Single edits to a nanobody modelled against the heme-degrading monooxygenase HmoA

A tryptophan was the only aromatic residue in the helical site studied on the target, the heme-degrading monooxygenase HmoA from Actinomycetes. The rest of the site mixed charged, polar and aliphatic side chains. All structures and changes in binding described here were computed, and none was measured experimentally.

Target sequence: MYVAMFWAKVRPEWQNEEYASIGMRMFERASSMPGFVALHKFDVPDGRELAIAYFETAEAMDAWYHDPEHRAVQVLGRQEILEDYTIEILEMTRSYTKSSSTFTHTDEEQRAADRVVGEARAS

Starting nanobody sequence: EVQLVESGGGLVQPGGSLRLSCAASGFTGNVRFMGWFRQAPGQEREFVALIIFRINTTDYEDSAKGRFTISRDNAKNTVYLQMNSLKPEDTGVYFCAAFVLNTGIIRVDMYWGQGTQVTVSS

The predicted pose of the binder on its target:
Amino acid sequence: MYVAMFWAKVRPEWQNEEYASIGMRMFERASSMPGFVALHKFDVPDGRELAIAYFETAEAMDAWYHDPEHRAVQVLGRQEILEDYTIEILEMTRSYTKSSSTFTHTDEEQRAADRVVGEARAS
Amino acid sequence: EVQLVESGGGLVQPGGSLRLSCAASGFTGNVRFMGWFRQAPGQEREFVALIIFRINTTDYEDSAKGRFTISRDNAKNTVYLQMNSLKPEDTGVYFCAAFVLNTGIIRVDMYWGQGTQVTVSS
Repeated sequence: MYVAMFWAKVRPEWQNEEYASIGMRMFERASSMPGFVALHKFDVPDGRELAIAYFETAEAMDAWYHDPEHRAVQVLGRQEILEDYTIEILEMTRSYTKSSSTFTHTDEEQRAADRVVGEARAS
Repeated sequence: EVQLVESGGGLVQPGGSLRLSCAASGFTGNVRFMGWFRQAPGQEREFVALIIFRINTTDYEDSAKGRFTISRDNAKNTVYLQMNSLKPEDTGVYFCAAFVLNTGIIRVDMYWGQGTQVTVSS
């Protein structure tokens, strides 16, 4: 599982509904990509935005970053929308969810949680 | 009604050149960028080139870099794709696209032309 963390400082003149509309279109594109798992977006208290995208494989993530519309929006982002940004690419080595027995952390419960990690829900 | 009309496709030998044109009309808002996409038989539509209207910044798919040049006529809503050193792999239907902020409603939409055939063969 590969995870992209995108930290963005949006220019004040772009903190508007046009930017939100671009973001909604990019989410629609990403969610239709083969190997897409999830995308979550957060407002950070320091005024930045954080987008976290999950893909099954590195190839799926690379296909997203080469998607024609996403590539066009990336150029617009670098040139006009963003004051600054940081991209962090991570490989997920472990994931745990609330299992059938979350109040005790036995070795068996931990192994069971590991087995269900691949069934992450899209919202 | 927004309309995008491509022209300039055709049959050309490997190493040849073509110039595609896309005339855009009927916009009720601001065009943010225009670009070219292509689709080979049995393949998904893939990005080729785009130009951002406000700053005239361009971008290209890796296989097009150094061979293709996107440009626009600032006096018209028309973009061009100059394709040089054409290869059989460039064969496909080339679609013009426009990314538009619509007036009166803050909504971005992507509009597509009908496509123009480019065939590169001996």

Each step applied an edit to the parent, meaning the best design up to that point. The first was R107→K in the binder's CDR3, where the arginine only grazed target S21. Predicted binding was greatly improved, and the variant became the parent. The lysine made equally slight contact with S21, and a salt bridge between binder D59 and target R71 was lost, so the contacts did not explain the gain.

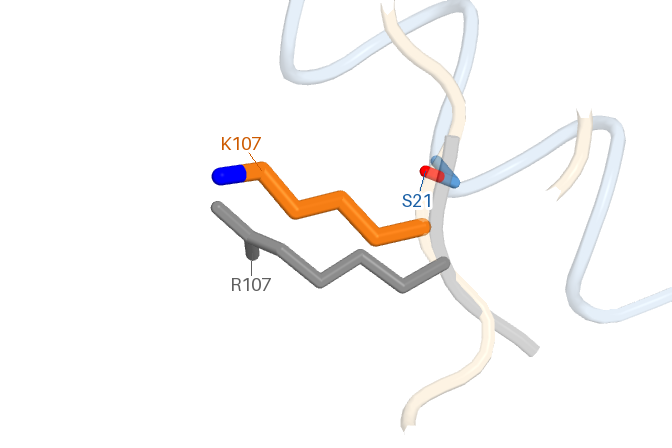
The R107→K edit is shown near target S21, with the old side chain in gray, the new one in orange and target residues in blue. Throughout, dashed lines are the polar contacts of just the one model drawn; the description keeps to bonds found in a majority of the models.

L101→Y, also in CDR3, replaced a leucine that lay against target E18. The variant was predicted to bind better and was carried forward. The tyrosine still rested on E18. Elsewhere, binder T57 traded packing for a hydrogen bond to target Q79, binder T58 gained a backbone hydrogen bond to the same residue, and binder V108 lost its contacts with target S21. A flat ring with a polar edge may suit the surroundings of a glutamate better than a purely aliphatic group.

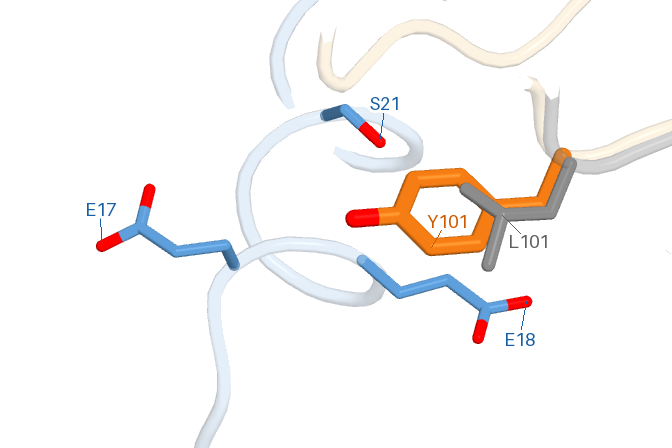
L101→Y is shown with target E17, E18 and S21.

In CDR2, I52→L altered a residue that packed against target V75, L76 and Q79. This design scored above the parent and replaced it. The leucine kept those partners and also reached target E80, while the hydrogen bonds to Q79 gave way to packing by binder T57, and binder D59 lost a salt bridge with target R78. Moving the side chain's branch farther from the backbone probably gave a closer fit along this helix.

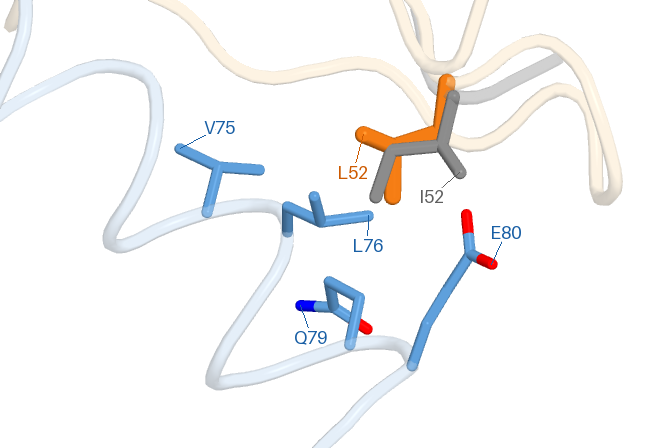
I52→L is shown beside target V75, L76, Q79 and E80.

The next step, F33→N in CDR1, removed a ring that covered target A72, V73 and L76. Predicted binding was essentially unchanged, and the parent was retained. The asparagine formed a hydrogen bond to the backbone of A72, and binder T57 and T58 regained their hydrogen bonds to target Q79. These polar contacts may have offset the lost hydrophobic packing.

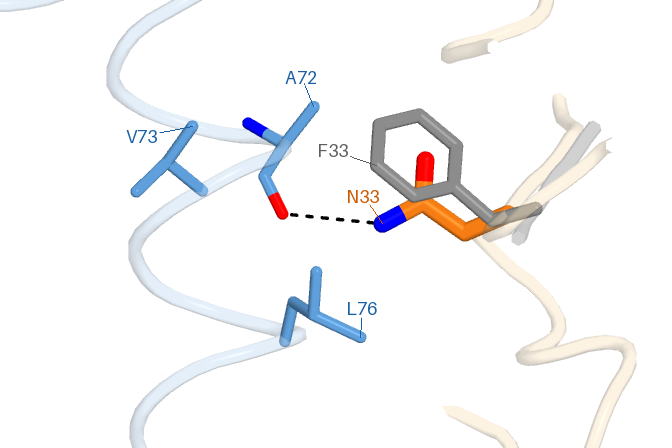
F33→N is shown with target A72, V73 and L76.

F33→H exchanged the same phenylalanine, seated on target A72, V73 and L76, for a smaller, polar ring. The result was a large predicted loss, and the edit was dropped. Histidine touched only L76, and binder L52 and I55 lost part of their packing, although binder D59 gained polar contacts. It seems that histidine gave up most of the hydrophobic cover without supplying the backbone hydrogen bond that asparagine had made.

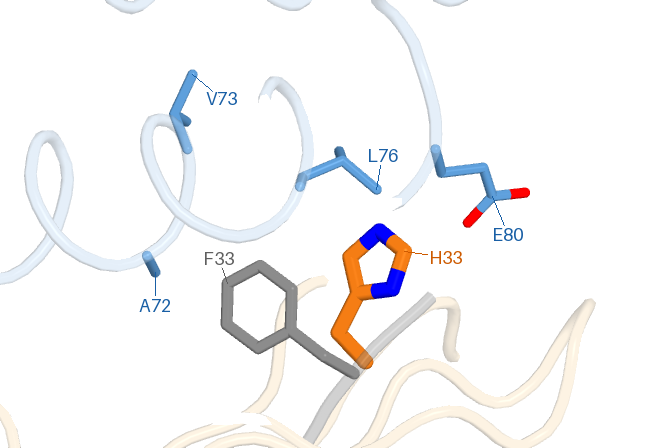
F33→H is shown among target A72, V73, L76 and E80.

I106→V shortened a CDR3 side chain in contact with target E17. The variant scored about level with the parent and was not kept. Valine made the same contact, suggesting that the extra carbon of isoleucine contributed little.

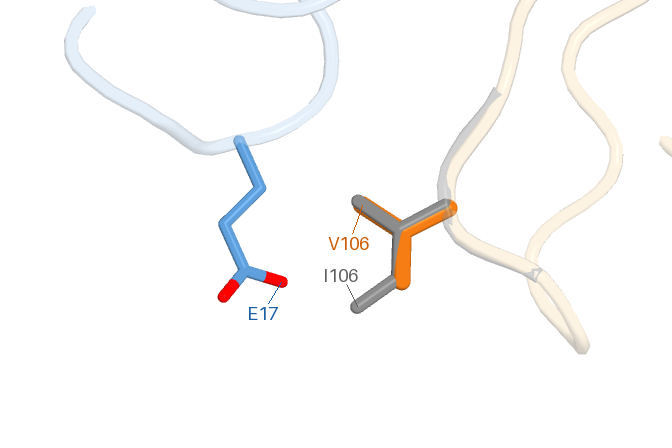
I106→V is shown next to target E17.

R32→K changed the CDR1 arginine that formed a salt bridge with target E18. There was no clear predicted gain or loss, so arginine stayed. Lysine preserved the salt bridge and also packed against E18, so either positive group appeared able to serve this carboxylate.

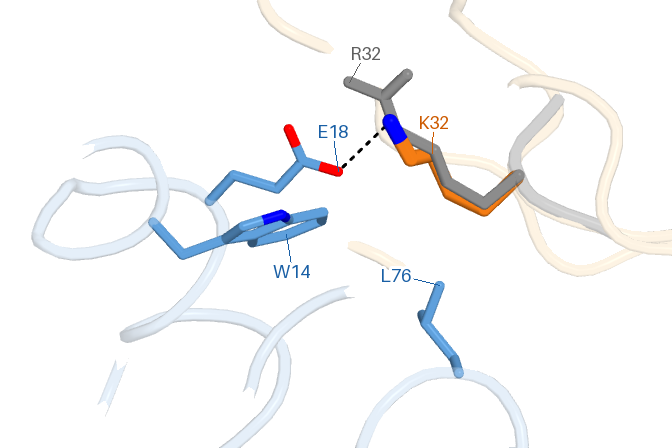
R32→K is shown with target W14, E18 and L76.

With Y101→H, the binder tyrosine lying against target E18 was replaced by another ring. Predicted binding held steady, and the parent stood. Histidine kept the packing and added a hydrogen bond to E18, consistent with the idea that a polar aromatic side chain suits this position.

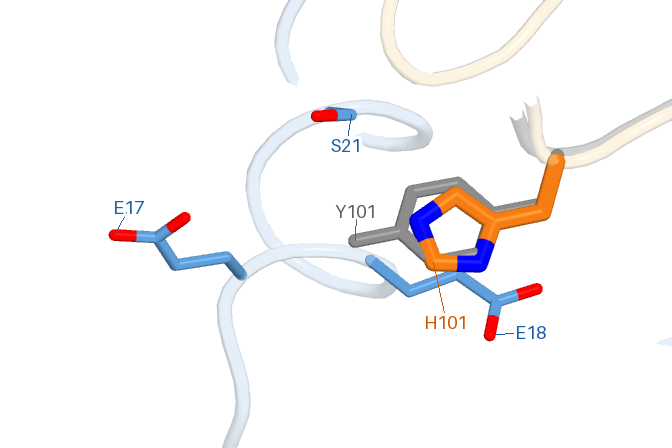
Y101→H is shown alongside target E17, E18 and S21.

R32→F put an uncharged ring in place of the binder arginine paired with target E18. This variant was expected to bind about as well as the parent and was not adopted. The phenylalanine lay against target W14, E18, I22 and L76, while E18 found a hydrogen bond from binder N30 and a salt bridge from binder R54. Broader packing and substitute partners for the glutamate may have balanced the loss of the original ion pair.

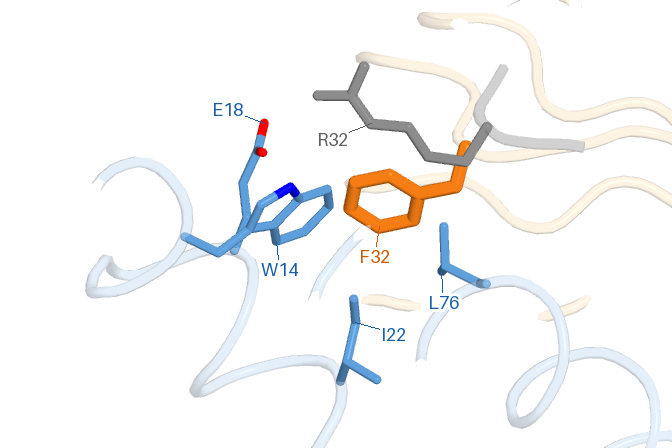
R32→F is shown amid target W14, E18, I22 and L76.

In CDR2, R54→L replaced an arginine that both packed against target E80 and formed a salt bridge with it. Predicted binding was reduced, and the edit was discarded. Leucine still touched E80 but could not pair with its charge, and binder L52 lost contact with target V75, Q79 and E80. The missing salt bridge was a likely cause, perhaps compounded by looser packing nearby.

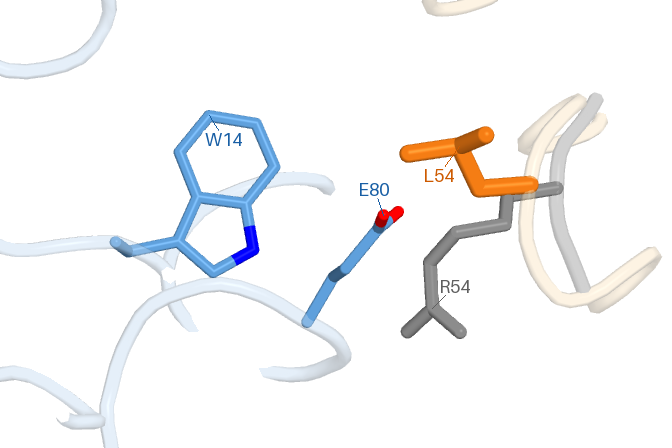
R54→L is shown with target W14 and E80.

F99→D introduced a negative charge in CDR3, where the phenylalanine had contacted target I22, V73 and L76. The design scored on a par with the parent, which remained in place. Aspartate formed a salt bridge with target R25, and binder R32 came into contact with I22 and L76, although binder F33 lost some packing. The new ion pair and the partial cover from R32 may have compensated for the ring.

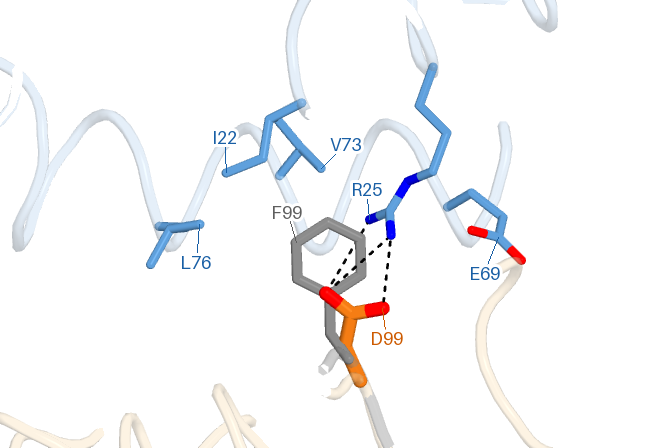
F99→D is shown with target I22, R25, E69, V73 and L76.

D59→Y replaced the CDR2 aspartate that, in this parent, formed a salt bridge with target R71 and touched target V75. Predicted binding was about the same, and the edit was set aside. Tyrosine kept the V75 contact, and binder E61 took over the pairing with R71, which probably cushioned the removal of the aspartate.

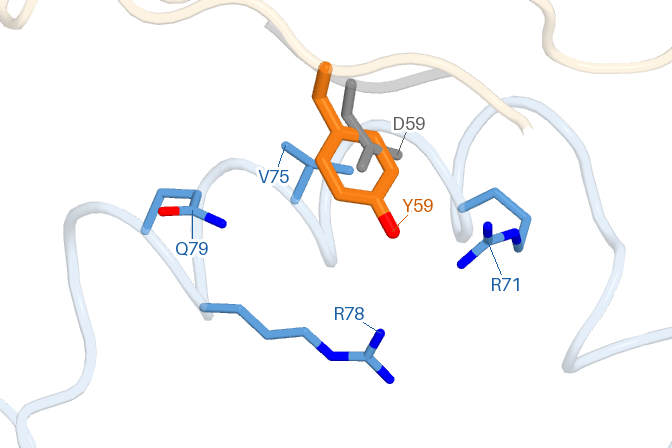
D59→Y is shown beside target R71, V75, R78 and Q79.

Y101→T placed a small polar residue where the binder's tyrosine met target E18. The variant was expected to be a weaker binder, and tyrosine was retained. Threonine both touched E18 and hydrogen-bonded to it, as histidine had, so that bond was apparently not sufficient. Because leucine and threonine both scored below tyrosine while histidine matched it, the ring seemed to be the useful feature.

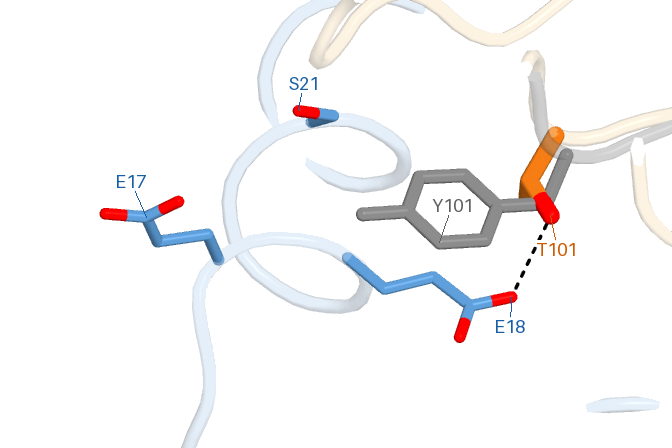
Y101→T is shown near target E17, E18 and S21.

D59→W brought a bulky ring to the binder position that paired with target R71 and lay on target V75. No appreciable change in binding was predicted, and the parent was kept. As with tyrosine, the ring rested on V75 while binder E61 formed a salt bridge with R71. The position appeared to have room for large side chains without drawing any net benefit from them.

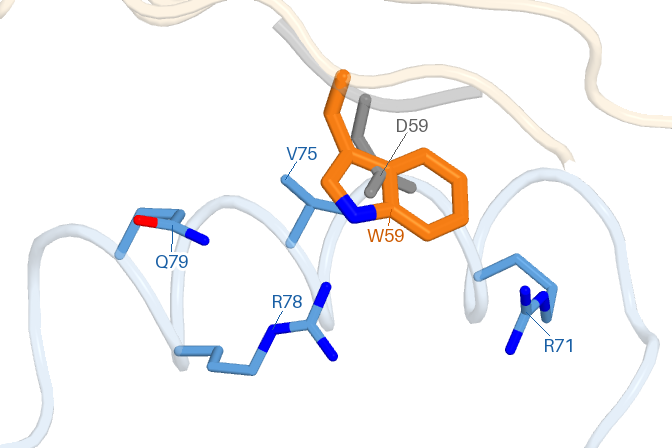
D59→W is shown with target R71, V75, R78 and Q79.

In CDR3, V108→S replaced a valine nestled against target S21, I22 and R25. The variant scored much like the parent and was not carried forward. Serine kept contact with S21 and I22, no longer reached R25, and made a hydrogen bond to S21. This looked like an even exchange of packing for a polar contact.

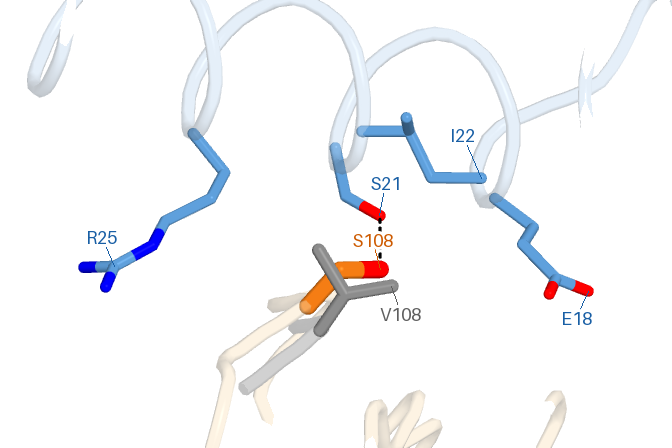
V108→S is shown among target E18, S21, I22 and R25.

R32→H substituted histidine for the binder arginine that was salt-bridged to target E18. The design was predicted to bind worse and was rejected. Histidine hydrogen-bonded to E18 and touched target W14, E18 and L76. It may have fallen between the tolerated options, lacking both the full charge of arginine or lysine and the hydrophobic reach of phenylalanine. Binder L52 also lost contact with target V75 and E80, but that had happened with R32→F at no predicted cost.

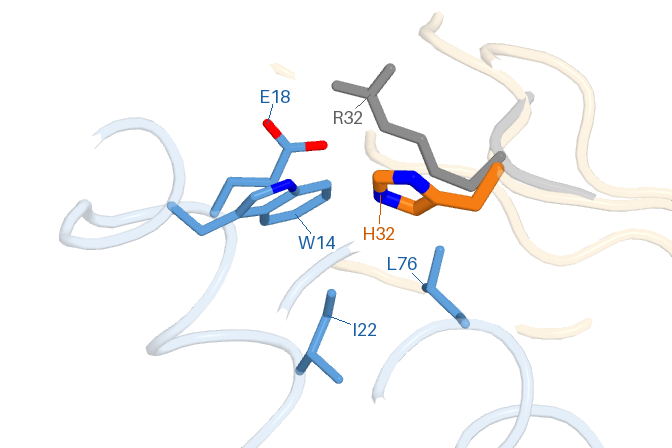
R32→H is shown alongside target W14, E18, I22 and L76.

F99→L reduced the size of the hydrophobic binder residue spanning target I22, V73 and L76. It scored below the parent, so phenylalanine was kept. Leucine only brushed L76, and binder L52 lost some of its packing. The likely reason was that leucine neither filled the space as the ring had nor offered the salt bridge to target R25 that aspartate had provided.

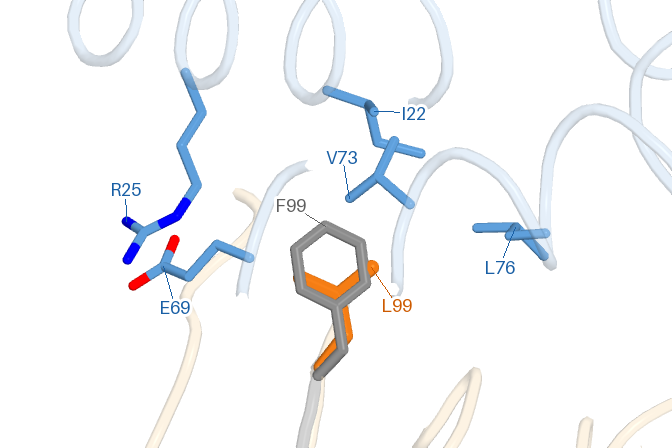
F99→L is shown with target I22, R25, E69, V73 and L76.

The best design overall was R107→K/L101→Y/I52→L. It was expected to be a much stronger binder than the starting nanobody, and its interface was modelled with confidence.

Final nanobody sequence: EVQLVESGGGLVQPGGSLRLSCAASGFTGNVRFMGWFRQAPGQEREFVALILFRINTTDYEDSAKGRFTISRDNAKNTVYLQMNSLKPEDTGVYFCAAFVYNTGIIKVDMYWGQGTQVTVSS

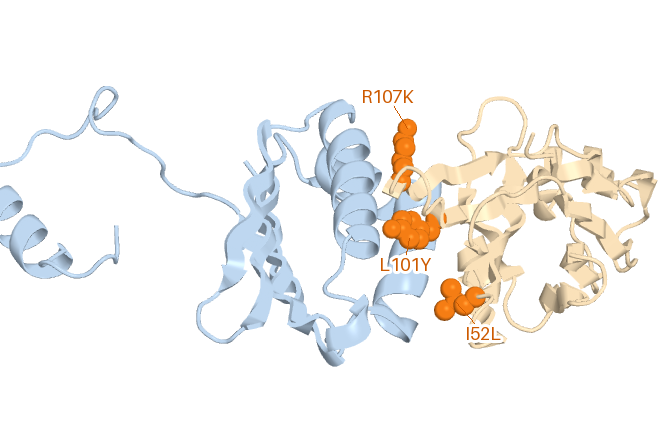
The whole final complex is shown with the target in pale blue, the binder in pale orange and the side chains from R107→K/L101→Y/I52→L as orange spheres.

Taken together, the predictions favored a binder that covered the hydrophobic patch of target I22, A72, V73, V75 and L76 and paired with the charges around it. Binder F33, L52 and F99 provided much of that cover, supported by F37, F47 and L50, which were not edited. Leucine was preferred to isoleucine at binder position 52, and a polar ring, tyrosine or histidine, was favored at 101 against target E18. At the rim, the models favored binder R54 opposite target E80, and either a positive side chain or phenylalanine at binder position 32. Lysine was strongly preferred to arginine at binder position 107, for reasons the contacts did not reveal, whereas positions 59, 106 and 108 tolerated the replacements tried. The predictions argued against histidine at binder position 32 and especially 33, leucine at 54 or 99, and threonine at 101. Giving up a central phenylalanine was tolerated only where the replacement gained a polar partner of its own, as binder N33 did with the backbone of target A72 and binder D99 did with target R25.